# Mutating a nanobody against a DUF2158 protein

The target is a DUF2158 domain-containing protein from Aureispira, or possibly one domain of it. Its site combines a helix bearing basic and hydrophobic side chains with neighbouring strands.

Target sequence: MPAVGDVVRLKSGGPDMIIIYVFQDGEGSRDKLGAIKGFGPGDVTCEWQQQINEDNFKNKKESFKAATLVYTDGTPLPVED

Starting nanobody: QVQLAETGGGLVQPGGARTLSCAASESNIILLLMGWYRQAPGKPRELVAEIFLGGETDYGDSLKGRFTISRDNAANTVNLQMNNLAPEDTALYYCNAWRDVENFLPEYWGQGTQVTVSS

Modelled complex:
């Protein structure tokens, strides 16, 4: 199970990202909204720094399907059916 | 930054009706979910009603049938029609909304509007 604070990255490559939310099968508004957007249990919201130029960064947040992510050791995240 | 402004609160007699309105500060943004919560003195805040962009609704326990939520997507406004009000409905009513920004889903709250049903 992914957890808040885990470090992940896209299978396709890209920056390390920190999990800040794990979607669940709950009745809370965030989980319901996630479902509308196609996110289900085990999918995640991540936060990372995007480099704008040599000296400037922008904080980014986005939700991802678990199937697109790996842990830093390359292990795939578990996926819901 | 989205700001939510509630109107329509006040004093009402038992059995009476009242409509609450909430408007977002910007009409050109997408609010996936708008709704109402309430908090009575000494009680936790609870869901009253919420309505999704596509029109699906959800209501707090025992409020369906007396309370009706609707929204105007073009204006980013949400209305709550409350019928057959009782002293137990006395509370501070808060507008709530969720925005879609790159799927991270920020949440916003209004300042609240007081509804008081005389005993």
């Amino acid at each position: 199970m992914p957890a808040v604070g885990d470090v992940v990255r896209l299978k396709s490559g890209g920056p390390d990202m920190i999990i800040i939310y794990v979607f669940q099968d709950g009745e809370g508004s965030r989980d319901k909204l996630g479902a509308i957007k196609g996110f289900g249990p085990g999918d995640v919201t991540c936060e990372w720094q995007q480099q704008i130029n040599e000296d400037n960064f922008k904080n980014k947040k986005e939700s991802f399907k678990a199937a697109t992510l790996v842990y830093t050791d390359g292990t795939p995240l578990p996926v819901e059916d | 930054q989205v700001q939510l402004a509630e109107t329509g609160g006040g004093l009402v007699q038992p059995g009476g009706a009242r409509t609450l309105s909430c408007a977002a500060s910007e009409s050109n943004i997408i609010l996936l979910l708008m709704g109402w919560y309430r908090q009575a003195p000494g009680k936790p805040r609870e869901l009253v009603a919420e309505i999704f962009l596509g029109g699906e609704t959800d209501y707090g326990d025992s409020l369906k049938g007396r309370f009706t939520i609707s929204r105007d997507n073009a204006a980013n406004t949400v209305n709550l029609q409350m019928n057959n009000l009782a002293p137990e409905d006395t509370a501070l009513y808060y507008c709530n909304a969720w925005r879609d920004v790159e799927n991270f889903l920020p949440e916003y709250w209004g300042q609240g509007t007081q509804v008081t049903v005389s005993s």

All structures and binding effects here are computed, with nothing measured at the bench. Numbering is sequential along each chain, not by an antibody scheme. Each variant is compared with the baseline, the best design so far, and only improvements are carried forward.

## N103Q+F104S+L105Y

What follows from changing three consecutive CDR3 residues?

The variant ranks worse. In the baseline, Asn103 hydrogen-bonds to target Lys37, while Phe104 and Leu105 rest against target Lys61 and Leu33. The variant cannot be placed reliably, and no single mutation can be blamed.

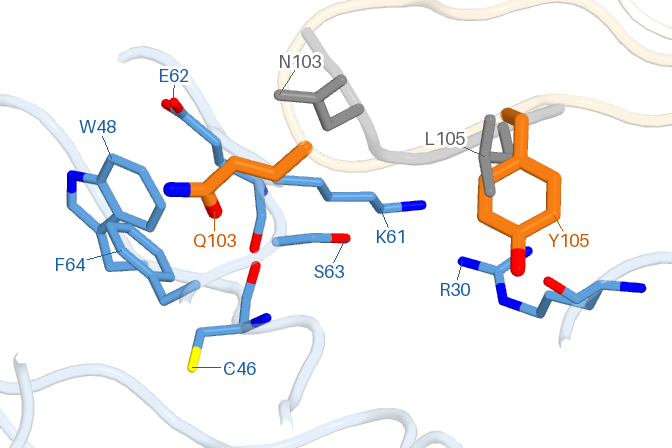
L105Y and N103Q on the baseline pose near target Arg30 and Ser63, with old side chains gray, new ones orange and target residues blue. Here and below, any dashes link polar atoms that lie close in one sampled model; only those that persist from model to model count as bonds in the text.

## F104L

Can leucine stand in for this CDR3 phenylalanine?

F104L is predicted to be deleterious. Phe104 lies against target Lys61, its backbone bonding to target Arg30. Leucine's contacts are uncertain, but hydrophobicity alone seems insufficient here.

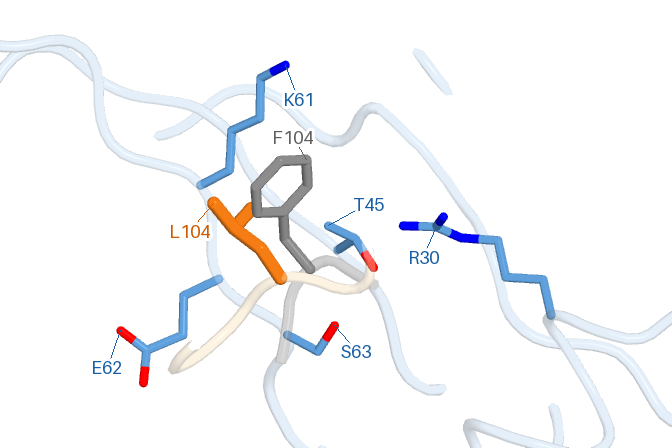
F104L on the baseline pose, near target Arg30, Thr45 and Lys61.

## D100L

What if CDR3's Asp100 becomes hydrophobic?

Predicted affinity is lower. Asp100 forms a salt bridge with target Lys37. No dependable pose emerges, but leucine cannot pair with that charge, a likely cost.

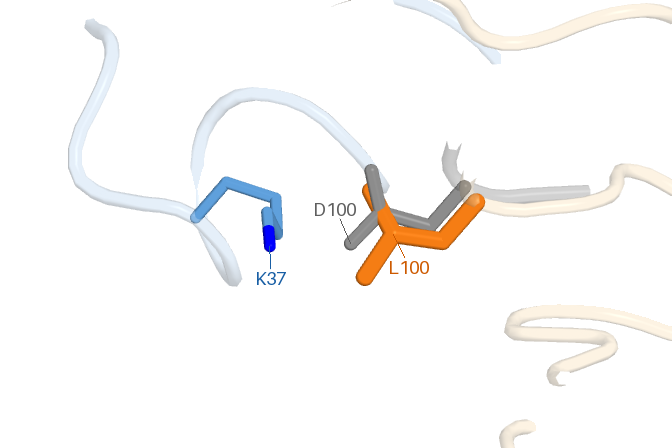
D100L on the baseline pose, beside target Lys37.

## L33T+N103Y+F104W

How do larger CDR3 aromatics fare alongside a CDR1 threonine?

This is a poorer predicted binder, with no clear pose. Binder Leu33 had touched the target helix, Asn103 target Phe39, and Phe104 target Lys61. Lost packing or crowding could be responsible.

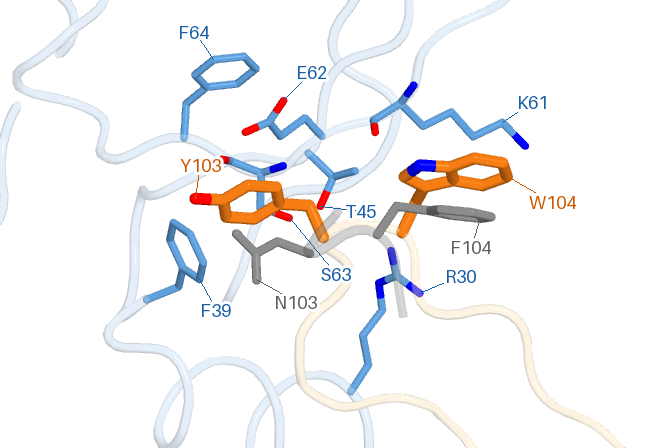
F104W and N103Y on the baseline pose, near target Phe39 and Lys61.

## L33N

Does CDR1 position 33 accept an amide?

L33N ranks worse. The binder's leucine meets target Ser29 and Leu33. Asparagine's placement is unresolved; similar in size but polar, it probably suits this patch less.

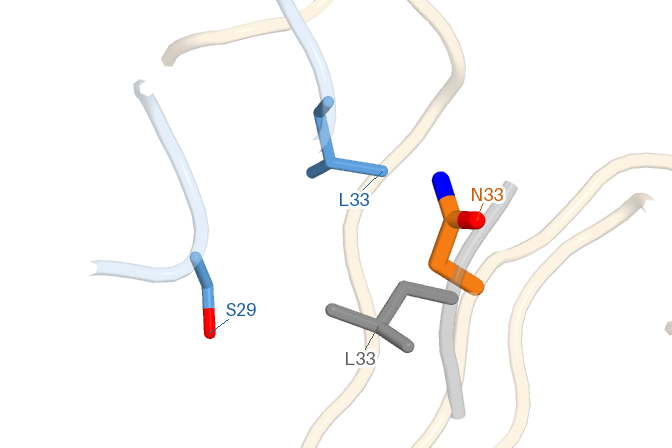
L33N on the baseline pose, beside target Ser29 and Leu33.

## F52L

What does replacing CDR2's aromatic ring with leucine do?

It lowers predicted affinity. Phe52 covers target Lys32, Leu33 and Ile36. A smaller side chain may not span that helical face, though no reliable structure confirms this.

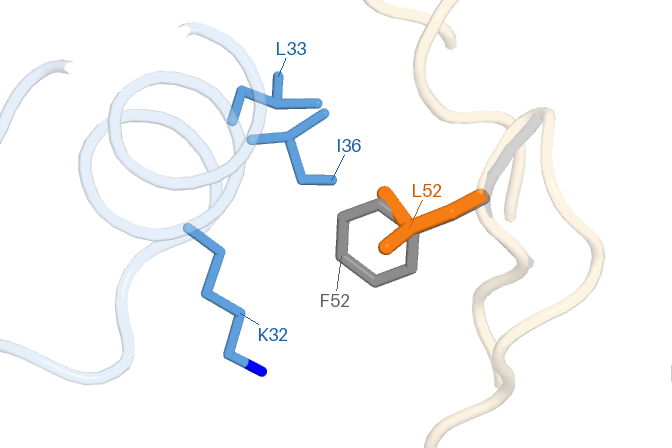
F52L on the baseline pose, facing target Lys32, Leu33 and Ile36.

## E50L

How does leucine compare with glutamate at CDR2 position 50?

The mutation is predicted to be deleterious. Glu50 hydrogen-bonds to target Ser29 and pairs with target Lys32. The new pose is uncertain, but leucine's side chain can do neither.

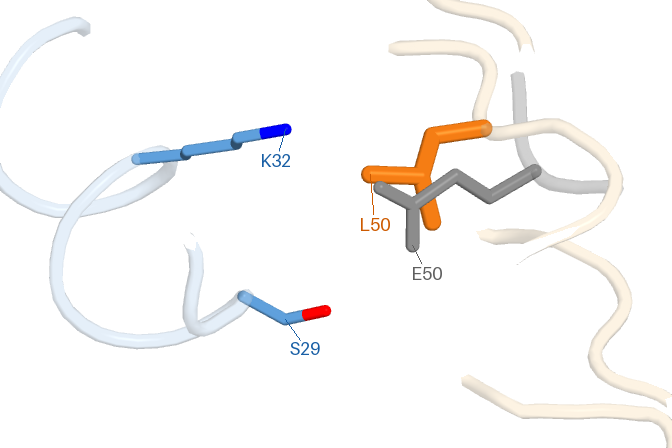
E50L beside target Ser29 and Lys32.

## L32R

What happens when CDR1 gains an arginine?

L32R gives a poorer predicted binder. Leu32 leans on target Leu33 and Lys37. Arginine cannot be located with confidence, but would plausibly bring positive charge to an already basic helix.

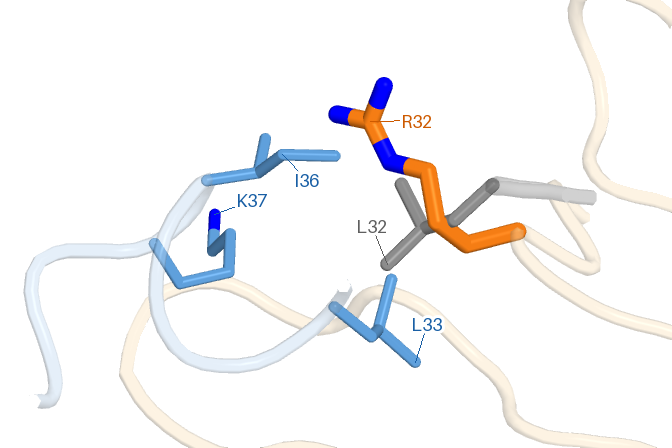
L32R near target Leu33, Ile36 and Lys37.

## L33I+D58E+N103R

What comes of one mutation in each CDR?

The combination ranks worse. Originally, binder Leu33 contacts the helix, Asp58 pairs with target Lys32, and Asn103 bonds to target Lys37. Arginine might be repelled by nearby lysines, but the pose is unsettled and the mutations' effects are inseparable.

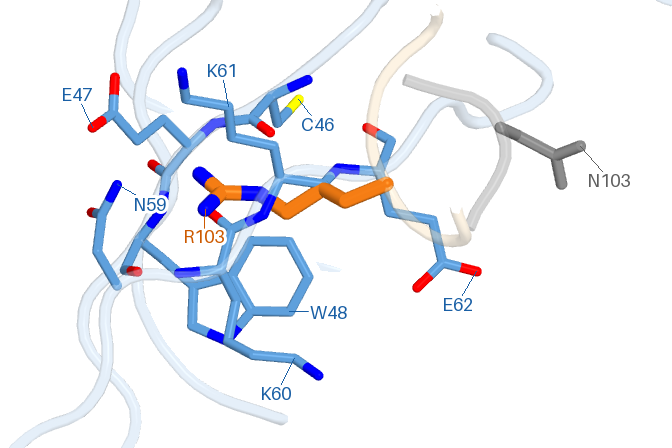
N103R on the baseline pose, near target Glu47, Lys60 and Glu62.

## E50D+D100G+F104Y

Suppose one acid is shortened, another removed, and a ring hydroxylated: what results?

Predicted affinity falls. The salt bridges from Glu50 to target Lys32 and Asp100 to target Lys37 are both at stake, as is Phe104's packing. Without a trustworthy pose, the cause stays open.

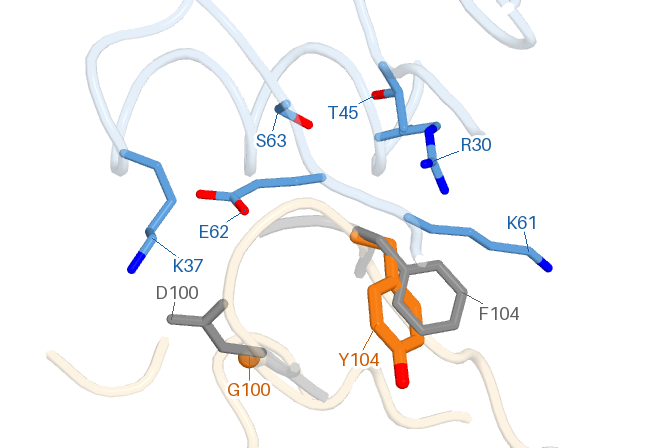
F104Y and D100G on the baseline pose, near target Lys37 and Lys61.

## L105F

How does a ring fare at CDR3 position 105?

L105F ranks better and becomes the baseline. Like leucine, phenylalanine touches target Leu33 and bonds through its backbone to target Arg30, but it also reaches target Phe23, Gly34 and Lys37. This broader packing may outweigh binder Leu33 losing its helix contacts.

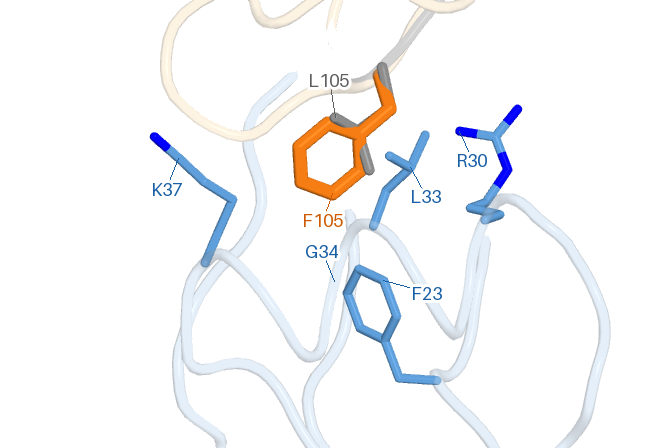
L105F among target Phe23, Arg30, Leu33, Gly34 and Lys37.

## F104E

Would an acid suit position 104?

Predicted affinity is far lower. In this baseline, Phe104 sits against target Thr45 and Lys61. Glutamate yields no credible pose, suggesting that this lysine serves more as a packing surface than as a charge partner.

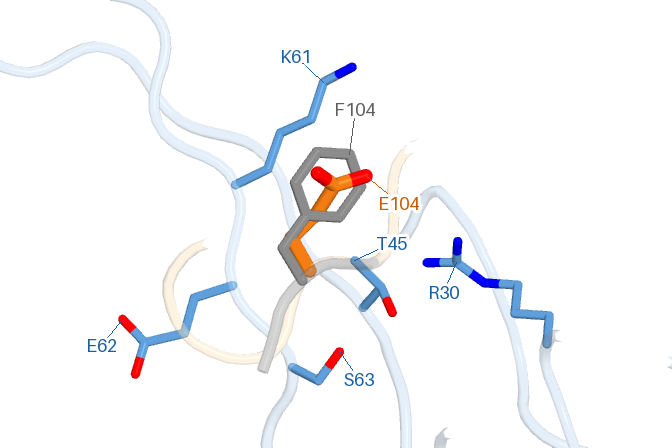
F104E near target Arg30, Thr45 and Lys61.

## E102R+N103L+F104Q

What does redistributing charge and polarity along CDR3 do?

The variant ranks far worse. Glu102 had been near the like-charged target Glu62, Asn103 made backbone bonds with target Ser63, and Phe104 covered target Thr45 and Lys61. New contacts are undetermined; losing the ring is one plausible contributor.

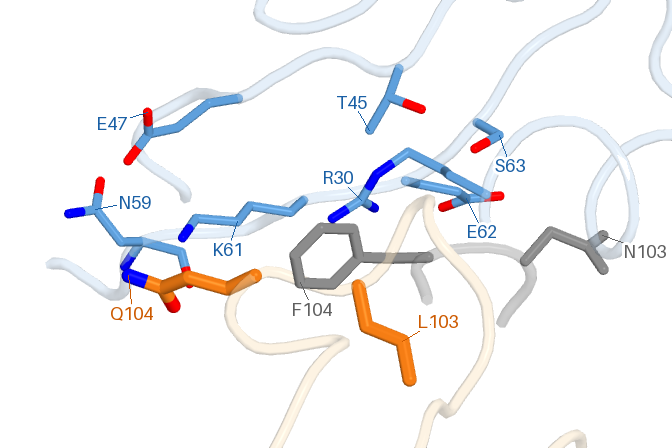
N103L and F104Q on the baseline pose, near target Thr45, Lys61 and Ser63.

## E102N

What if position 102 becomes a neutral amide?

E102N is predicted to be beneficial and joins L105F in the baseline. Glutamate sat close to target Glu62, whereas asparagine only grazes target Glu62 and Ser63. Relief of repulsion in this particular pose may explain the gain.

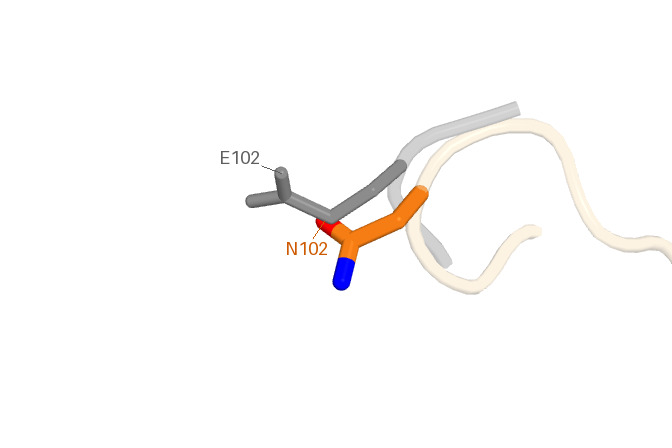
E102N, with no target residue near enough to draw.

## N102E+F105L+P106E

What happens if both retained mutations revert and CDR3's Pro106 becomes glutamate?

The result is a better predicted binder and the new baseline. Glu102 trades asparagine's glancing contact for a salt bridge with target Lys60. Leu105 keeps target Phe23, Leu33 and Arg30 but gives up Gly34 and Lys37. Elsewhere, Asp100 gains packing against target Lys37, and Asn103 gains contact with target Glu62 and a backbone-to-backbone bond with target Ser63.

Neither residue at 106 touches the target consistently, so direct contacts do not explain its role. Removing proline's constraint might let the loop settle differently, or added negative charge might suit the basic site.

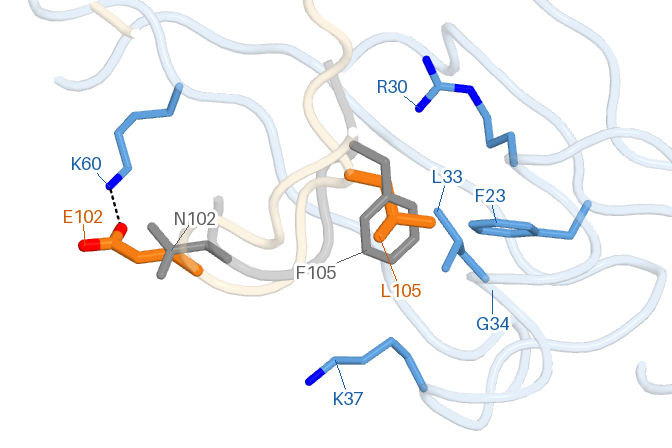
F105L and N102E with target Phe23, Leu33 and Lys60.

## E56K

Does reversing the charge at CDR2 position 56 matter?

E56K is predicted to be roughly neutral, and the baseline stays. Neither side chain makes lasting contact with the target, which probably explains the tolerance.

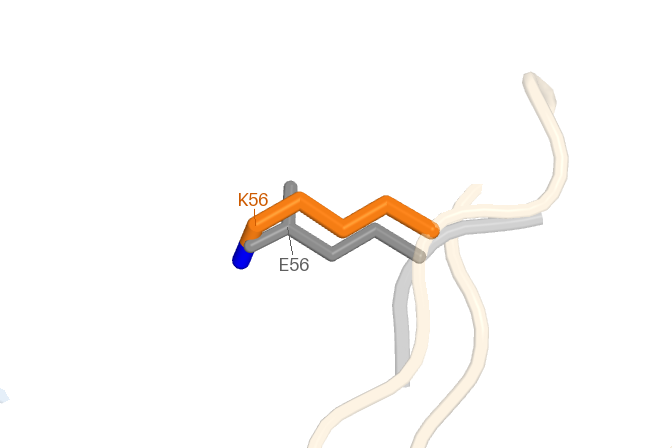
E56K, with no target residue within drawing range.

## L32V+F104W+L105M

Can three hydrophobic residues be exchanged for others?

This is a far poorer predicted binder. Leu32 and Leu105 had shared target Leu33, while Phe104 met target Thr45 and Lys61. No firm pose is found; shape probably matters, though at which position is unclear.

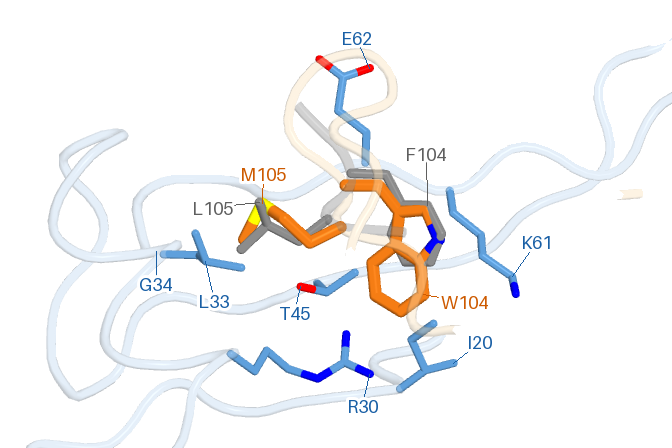
F104W and L105M near target Ile20, Leu33, Thr45 and Lys61.

## D58R

How does charge reversal play out at CDR2 position 58?

D58R ranks worse and is dropped. Aspartate paired with target Lys32. Arginine instead forms a salt bridge with target Glu27 and bonds to its backbone, but places positive charge near Lys32, which also loses its bridge to binder Glu50. The new pairing apparently fails to repay those losses.

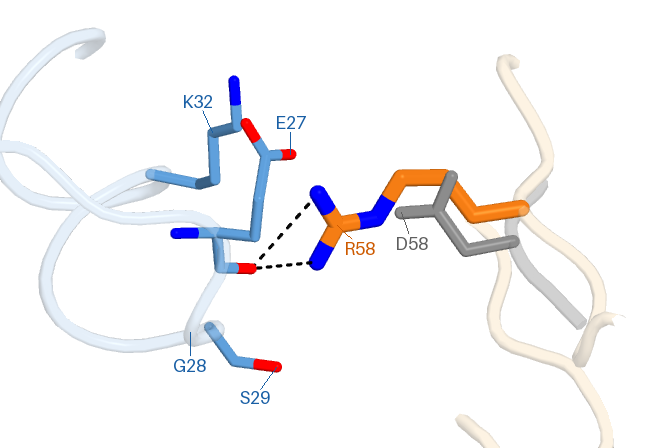
D58R near target Glu27, Ser29 and Lys32.

## What this target wants

The best design comes from N102E+F105L+P106E: QVQLAETGGGLVQPGGARTLSCAASESNIILLLMGWYRQAPGKPRELVAEIFLGGETDYGDSLKGRFTISRDNAANTVNLQMNNLAPEDTALYYCNAWRDVENFLEEYWGQGTQVTVSS

It ranks far better than the start, with a moderately confident predicted interface. Because the earlier mutations reverted, P106E is the only net difference and accounts for that predicted gain, presumably indirectly.

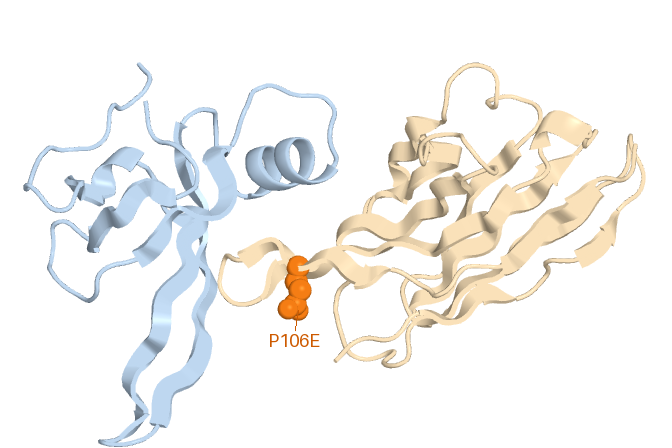
The final complex, with the target pale blue, the binder pale orange and the P106E side chain as orange spheres.

The predictions favor hydrophobic packing around target Leu33, supplied by binder Leu32, Leu33, Phe52, Trp98 (never varied) and leucine or phenylalanine at 105. Around this patch they favor acids facing lysines: Glu50 and Asp58 for target Lys32, Asp100 for target Lys37, and Glu102 when it reaches target Lys60 and avoids Glu62. Along the target's strands, they favor keeping Phe104 for packing and Asn103 for backbone bonding, although the latter was never mutated alone. At 106, glutamate is preferred to proline.

They disfavor arginine at binder positions 32 and 58, asparagine at 33, removing the acids at 50 and 100, and shrinking Phe52. Every variant that replaces Phe104 ranks worse.